# Antibody substitutions against a PepSY domain-containing protein

A lysine on one of the target's helices meets a pair of heavy-chain aspartates in the starting antibody Fv. The target is a PepSY domain-containing protein from a Gammaproteobacteria bacterium, and the site covers parts of its helices and nearby loops. All structures and binding effects here were predicted, and none were measured.

Target: MVSPTWLLLPKLALAESDHDLARELKQAGDIMSLEKILEKAQQLHPGHVLEVELERKELRYIYEIETVDTRGNVWEMQFDAKTAELLNSNQEK

Starting design: VH: QVQLVQSGAEVKKPGSSVKVSCKASGYNITDHDLHWVRQAPGQGLEWIGYIDPFDGETEYNQNFKDKATITADESTNTAYMELSSLRSEDTAFYFCARNESTLSYWGQGTTVTVSS VL: DIQLTQSPSSLSASVGDRVTMSCKSSQSVYSPILKKNRLAWYQQKPGKAPKLLIYWASTLHSGVPSRFSGSGSGTDFTLTISSLQPEDIATYYCHQSYSGYTFGGGTKLEIK

Here is the predicted structure of the unmutated complex.
Amino acid sequence: MVSPTWLLLPKLALAESDHDLARELKQAGDIMSLEKILEKAQQLHPGHVLEVELERKELRYIYEIETVDTRGNVWEMQFDAKTAELLNSNQEK
Amino acid sequence: QVQLVQSGAEVKKPGSSVKVSCKASGYNITDHDLHWVRQAPGQGLEWIGYIDPFDGETEYNQNFKDKATITADESTNTAYMELSSLRSEDTAFYFCARNESTLSYWGQGTTVTVSS
Amino acid sequence: DIQLTQSPSSLSASVGDRVTMSCKSSQSVYSPILKKNRLAWYQQKPGKAPKLLIYWASTLHSGVPSRFSGSGSGTDFTLTISSLQPEDIATYYCHQSYSGYTFGGGTKLEIK
Repeated sequence: MVSPTWLLLPKLALAESDHDLARELKQAGDIMSLEKILEKAQQLHPGHVLEVELERKELRYIYEIETVDTRGNVWEMQFDAKTAELLNSNQEK
Repeated sequence: QVQLVQSGAEVKKPGSSVKVSCKASGYNITDHDLHWVRQAPGQGLEWIGYIDPFDGETEYNQNFKDKATITADESTNTAYMELSSLRSEDTAFYFCARNESTLSYWGQGTTVTVSS
Repeated sequence: DIQLTQSPSSLSASVGDRVTMSCKSSQSVYSPILKKNRLAWYQQKPGKAPKLLIYWASTLHSGVPSRFSGSGSGTDFTLTISSLQPEDIATYYCHQSYSGYTFGGGTKLEIK
């Protein structure tokens, strides 16, 4: 099994303002850690993480994860940040 | 259904140690931080510390840094708190609690009695 | 460290009364990033674990009777029971999680 190096430096994929929000939400117990979400994303679509965004939609927080696999396919996944439930998964064109 | 079930009551001599378990069911323990809280008889609640069972990260109340050690075992879905160098003032009820927006689910409590 | 001071330390009331109790923090528990007051209220009956009533100062936890409510912001917070019931005999604790994790000293509620 190949461990992606981006799991060691998750801060590099997050916007700076999202980083502070994610840290406070995790400390509060309102979301799971980004590392846990990335583990689930890797299980679904193994690859290199291109982008991570934390987005607020109404009553919940969403992690949007974008990866590229070894064949060059780009995948976008959305997870409920509190439960790690996969909400959507699309291959980008 | 989320449950936290703690190990049974302990009677210990001063200077010994005790390890209290907190077994989770209804969720994967790695999904939430797990806290420990103390309550001496007839007294209020005192936070001890927490663990993130996903990566083993811990944080402790300064008063407990040399007293408590919090660990977790993902394979058994169980968290532990070990109290060392027990003294009579460590006699208390000890609770584990899952952090979700705040401490929303609690174990039933474990009595630790320290006496000669 | 944020200290929480609850008052009164004990309180006696009759069934049907409106009951209020106070929690004051030494520093604000409002997170400008989250836009939430990180203050909770717990009920504890003798021999039992604490039970969550209110979080984020005013949000009622699922399954908690609507006679319970929380209010306040910053440093001053109130728990209210609109019509006291016999099963509400307990000690009530406030708890903050903005900076560290601390509990108030509790308010013991008894029925006259």

Numbering is sequential along each chain, without an antibody numbering scheme. Each mutant was made from, and compared with, the best design so far.

## 1. Heavy H32→F

Heavy H32→F, in CDR-H1, made predicted binding stronger and was kept. The histidine had no steady target contact, whereas phenylalanine packed on target G29. Glycine leaves its backbone exposed, which probably suited a flat, nonpolar ring. The gain came despite heavy N99 losing its hydrogen bond to the target A28 backbone.

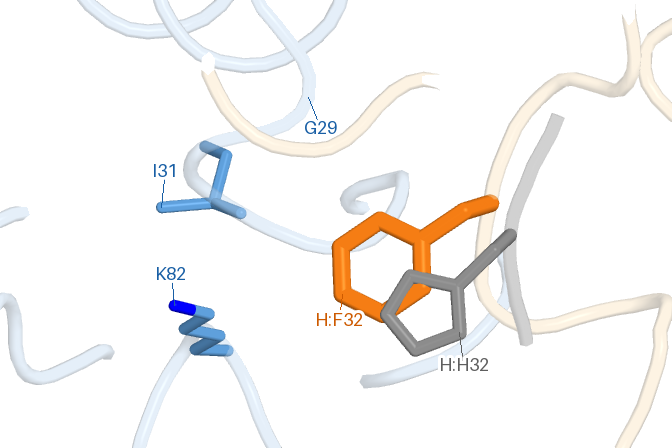
Heavy H32→F beside target G29, I31 and K82, with the old side chain gray, the new one orange and target residues blue. These views use one predicted model apiece and draw its polar contacts as dashes; the text counts only contacts that most of the models share.

## 2. Heavy N99→F and light K36→I

Together, heavy N99→F and light K36→I ranked far lower, with no reliable pose. In CDR-H3, N99 had hydrogen-bonded to the target Q27 backbone, which a phenylalanine side chain cannot do. Light K36, in CDR-L1, had no steady target contact. Either substitution, or both, could have been responsible.

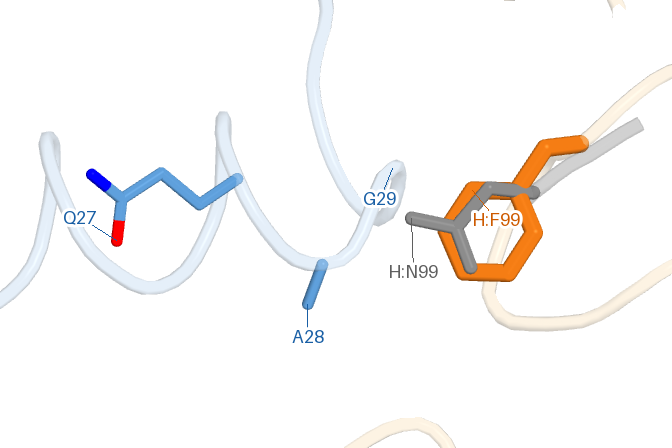
Heavy N99→F near target Q27, A28 and G29.

## 3. Heavy L103→H

With heavy L103→H in CDR-H3, predicted binding was far stronger, and this became the best design so far. Neither side chain steadily touched the target, so the effect was probably indirect, perhaps through loop shape.

Heavy F32 gained packing on target I31 and M32, and heavy S101 gained a backbone hydrogen bond to target D30. Meanwhile, heavy N99 and S101 lost their bonds to the target backbone at Q27 and A28, respectively, and heavy E100 stopped packing on target K82.

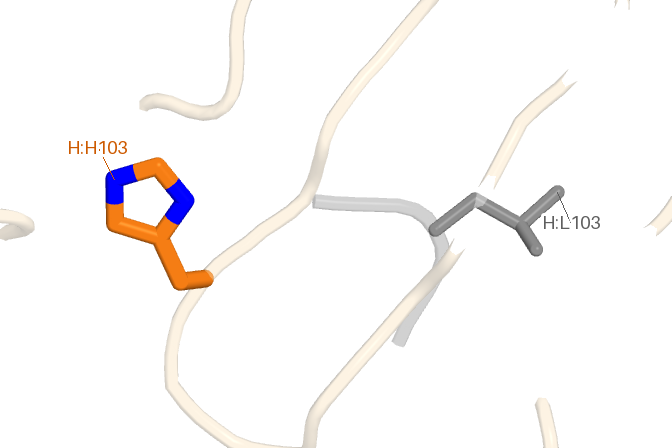
Heavy L103→H, with the old binder laid onto the new pose and no target residue close enough to draw.

## 4. Heavy N28→S

Heavy N28→S ranked about the same and was not kept. Neither of these small polar residues made a steady target contact from this CDR-H1 position.

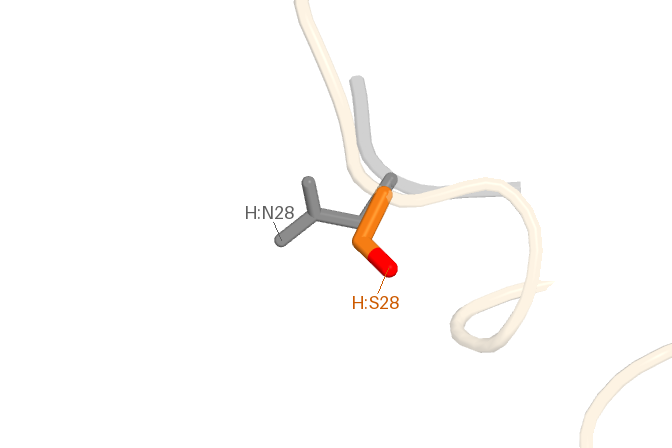
Heavy N28→S, with no target residue close enough to draw.

## 5. Light Y98→F

Light Y98→F, in CDR-L3, left predicted binding essentially unchanged, so tyrosine stayed. It had only grazed target E24, and phenylalanine grazed E24 and Q27. The hydroxyl apparently contributed little.

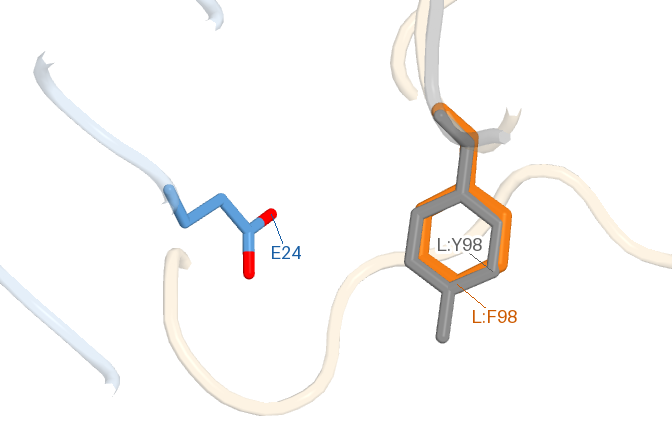
Light Y98→F near target E24.

## 6. Heavy D33→T

Predicted binding was far weaker after heavy D33→T. This CDR-H1 aspartate had formed a salt bridge with target K26, while the neutral threonine made no steady contact. Heavy E100 also ended up near the like-charged target D30. Losing a partner for the lysine was probably the main cost.

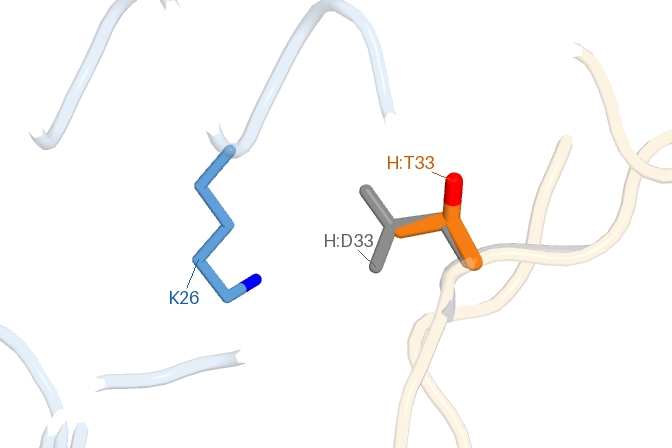
Heavy D33→T near target K26.

## 7. Heavy D31→N

Heavy D31→N made no real difference to the ranking and was not adopted. The CDR-H1 aspartate had packed on target M32 and formed a salt bridge with target K36. Asparagine, similar in shape but uncharged, kept only the packing, suggesting that fit mattered more than charge here.

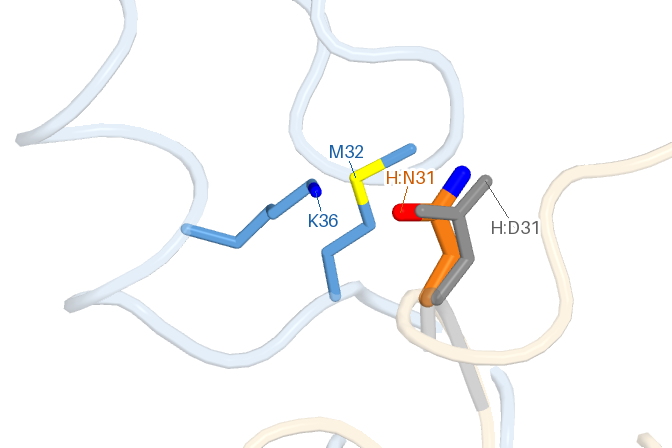
Heavy D31→N beside target M32 and K36.

## 8. Heavy D52→S

The heavy D52→S mutant, altered in CDR-H2, ranked lower. A salt bridge with target K26 became a hydrogen bond from the serine. As at heavy D33, the lysine seemed to prefer a carboxylate, though the remaining bond may have softened this loss.

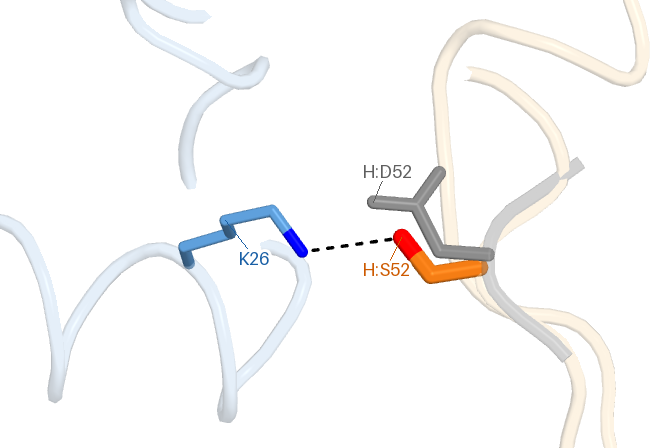
Heavy D52→S near target K26.

## 9. Heavy F32→I

Heavy F32→I weakened predicted binding. Phenylalanine had packed on target G29, I31, M32 and K82, but isoleucine reached only G29. New packing of heavy E100 on G29 did not compensate. Being hydrophobic was apparently insufficient without the ring's breadth and reach.

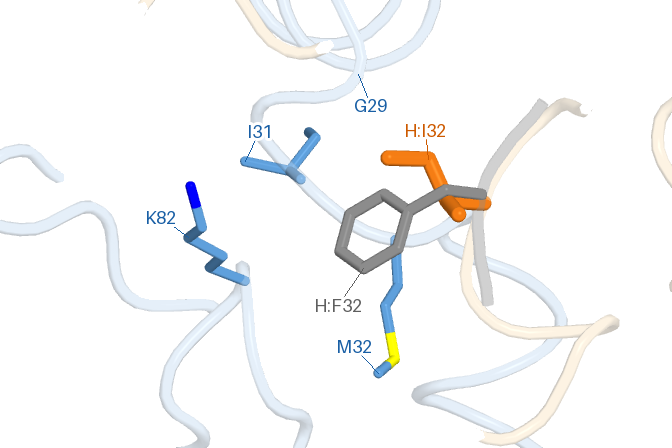
Heavy F32→I among target G29, I31, M32 and K82.

## 10. Heavy F32→H

Heavy F32→H, which restored the starting residue, ranked far lower. No trustworthy pose emerged to compare with the phenylalanine's packing. Histidine is flat too, but smaller and more polar. Taken with the isoleucine result, this suggests that the patch around target I31 and M32 favored a ring both large and nonpolar.

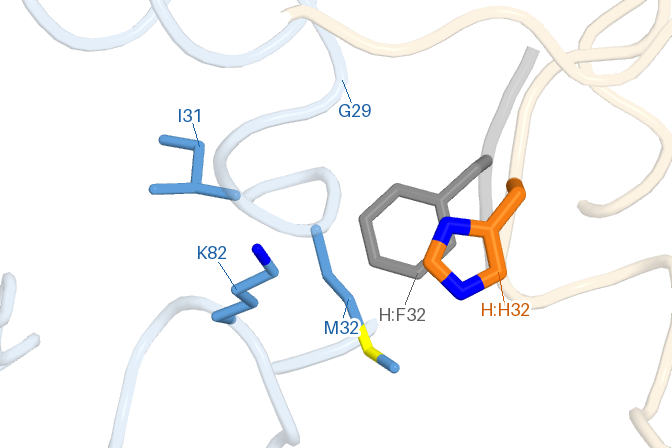
Heavy F32→H among target G29, I31, M32 and K82.

## 11. Light S31→G

For light S31→G, in CDR-L1, predicted binding was weaker. Serine had hydrogen-bonded to target E24, which glycine only brushed. Light R38 also lost its salt bridge with E24, and both it and light S97 lost hydrogen bonds to target Q27.

New contacts from light I33 to E24 and from heavy S101 to the target A28 backbone did not make up for this. The serine may have organized the surrounding polar network, and glycine may have loosened the loop.

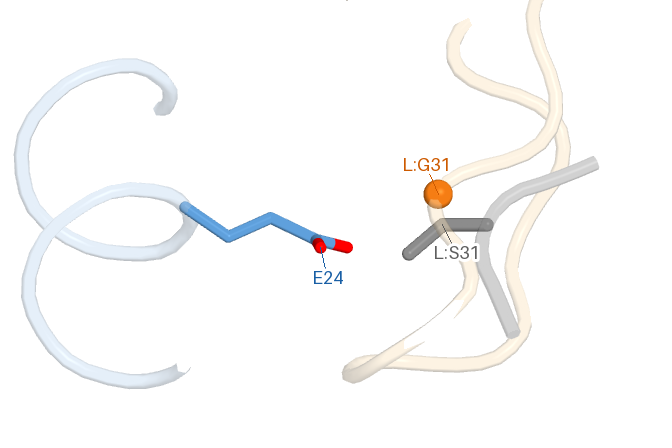
Light S31→G near target E24.

## 12. Heavy D31→Y

Heavy D31→Y ranked far lower and could not be placed on the target with confidence. Since asparagine had been tolerated, losing the salt bridge with target K36 was unlikely to be the whole cause. The ring may have been too bulky where aspartate had rested on target M32.

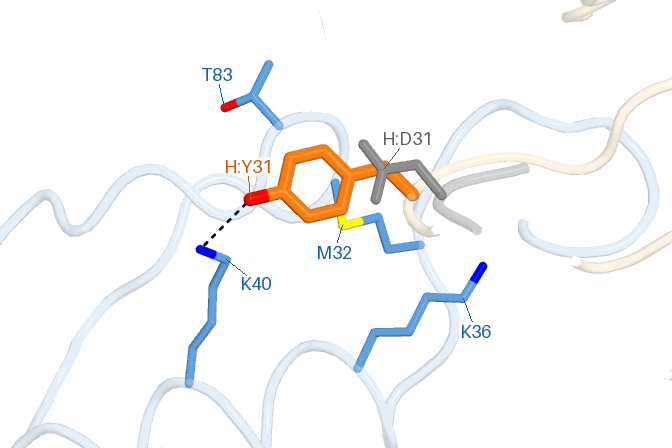
Heavy D31→Y with target M32, K36, K40 and T83.

## 13. Heavy R98→E and light G100→D

Combining heavy R98→E with light G100→D gave far weaker predicted binding and no dependable pose. The CDR-H3 arginine had made only glancing contact with target K82, as had the CDR-L3 glycine with target Q27. An acid near a lysine looks attractive, but arginine at the base of CDR-H3 often supports the loop, and glycine allows turns that other residues resist. The two effects could not be separated.

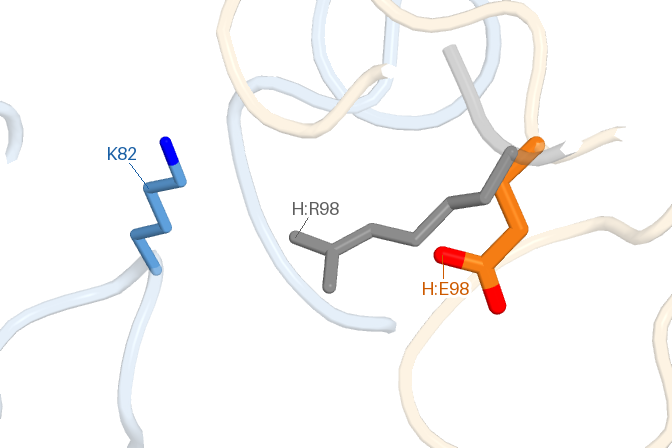
Heavy R98→E near target K82.

## 14. Heavy D31→F

Predicted binding became far weaker with heavy D31→F. The pose was too uncertain to say what replaced the contacts with target M32 and K36. Phenylalanine fared like tyrosine without having its hydroxyl, which points to ring bulk as the likely problem.

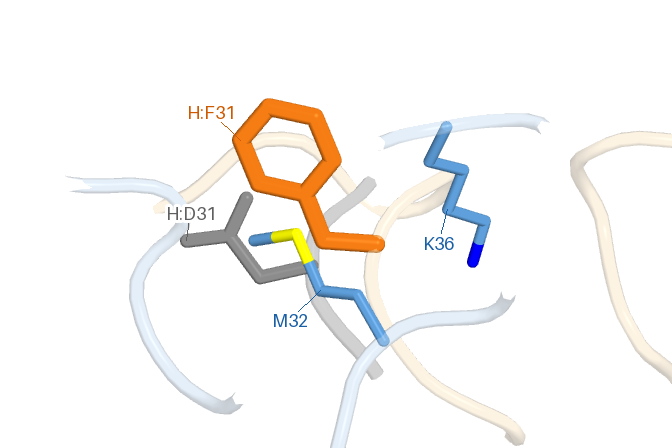
Heavy D31→F beside target M32 and K36.

## 15. Heavy S101→Q

The heavy S101→Q mutant ranked far lower and had no convincing pose. This CDR-H3 serine had hydrogen-bonded to target D30 through both backbone and side chain. Glutamine can also donate hydrogen bonds, but was probably too long for such a close approach.

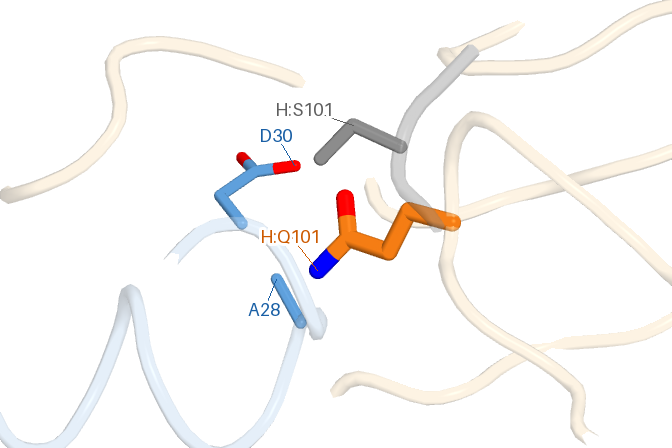
Heavy S101→Q near target A28 and D30.

## 16. Light L34→T

Light L34→T, in CDR-L1, ranked about level and was not retained. Leucine had packed on target E24 and L25, whereas threonine lost L25 but added a hydrogen bond to E24. Light R38 traded its contacts with target Q27 and A28 for packing on E24. New backbone hydrogen bonds joined heavy S101 to A28 and light G100 to Q27. Gains and losses apparently balanced.

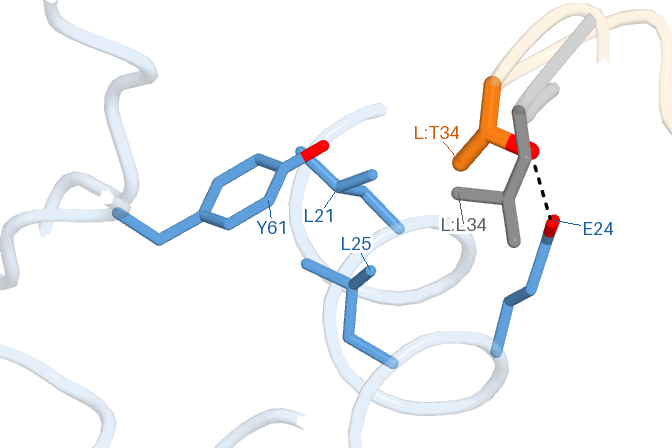
Light L34→T with target L21, E24, L25 and Y61.

## 17. Light L34→V

Predicted binding hardly changed with light L34→V, and leucine remained. Valine packed on target E24 but missed L25. Light R38 shifted as it had with threonine, light S97 lost its bond to target Q27, and heavy R98 neared the like-charged target K82. Both smaller residues were tolerated, so reaching L25 seemed optional.

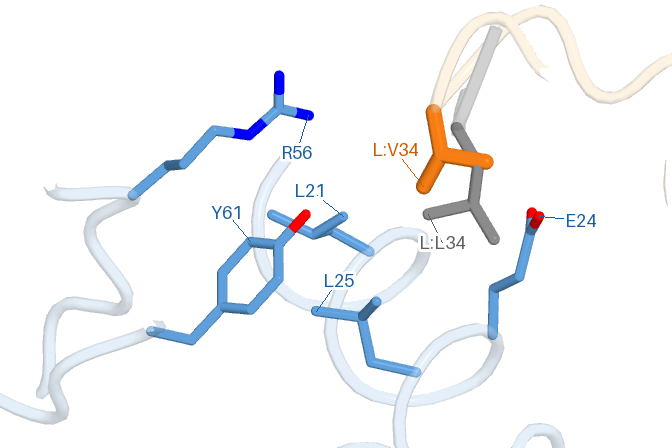
Light L34→V with target L21, E24, L25, R56 and Y61.

## 18. Heavy N99→F and light V29→I

Heavy N99→F paired with light V29→I ranked higher, and both were kept. At heavy 99, both residues only skimmed target A28 and G29. At light 29, in CDR-L1, neither made a steady target contact. Heavy R98 came close to target K82, a like-charge pairing, so the contacts do not explain the gain, and neither substitution can be credited alone.

Heavy N99→F had ranked far lower in mutant 2, but with a different partner and before heavy L103→H, when the asparagine still bonded to target Q27.

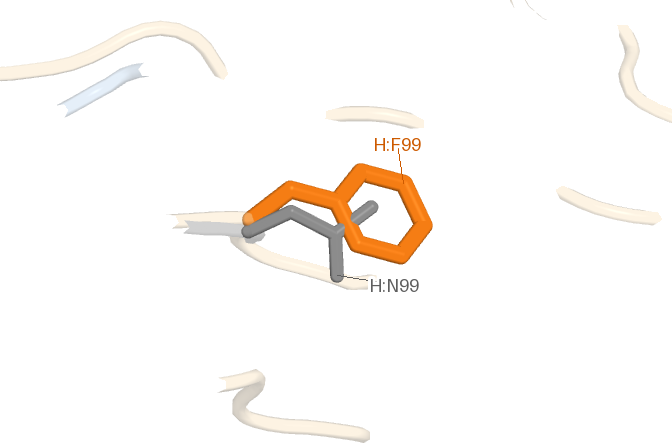
Heavy N99→F, with no target residue close enough to draw.

## The final design and what the target wants

The best design carried heavy H32→F, L103→H and N99→F, plus light V29→I. It ranked far higher than the start, with a confidently predicted interface.

Final design: VH: QVQLVQSGAEVKKPGSSVKVSCKASGYNITDFDLHWVRQAPGQGLEWIGYIDPFDGETEYNQNFKDKATITADESTNTAYMELSSLRSEDTAFYFCARFESTHSYWGQGTTVTVSS VL: DIQLTQSPSSLSASVGDRVTMSCKSSQSIYSPILKKNRLAWYQQKPGKAPKLLIYWASTLHSGVPSRFSGSGSGTDFTLTISSLQPEDIATYYCHQSYSGYTFGGGTKLEIK

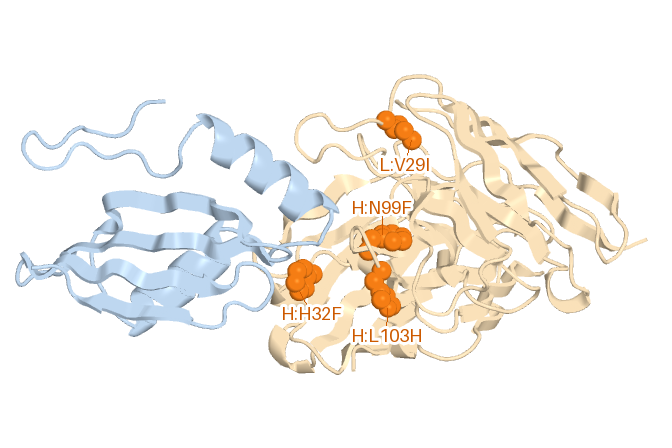
The final complex, with the target pale blue, the binder pale orange and side chains that differ from the start as orange spheres.

The predictions favor acids at heavy 33 and 52 for target K26, and phenylalanine at heavy 32 across target G29, I31, M32 and K82. They favor serine at heavy 101 for target D30 and at light 31 for target E24, along with histidine at heavy 103, away from direct contact. Heavy 31 appears to need a compact side chain, charged or not, while light 34 accepts leucine, valine or threonine.

Other modelled contacts were never tested by substitution, including heavy F54 on target E35, K36 and E39, heavy E100 with target K82, and light R38 and Y101 around target Q27.

The predictions argue against neutralizing the partners of target K26, placing an aromatic ring at heavy 31, shrinking heavy 32, lengthening heavy 101 or removing the side chain at light 31.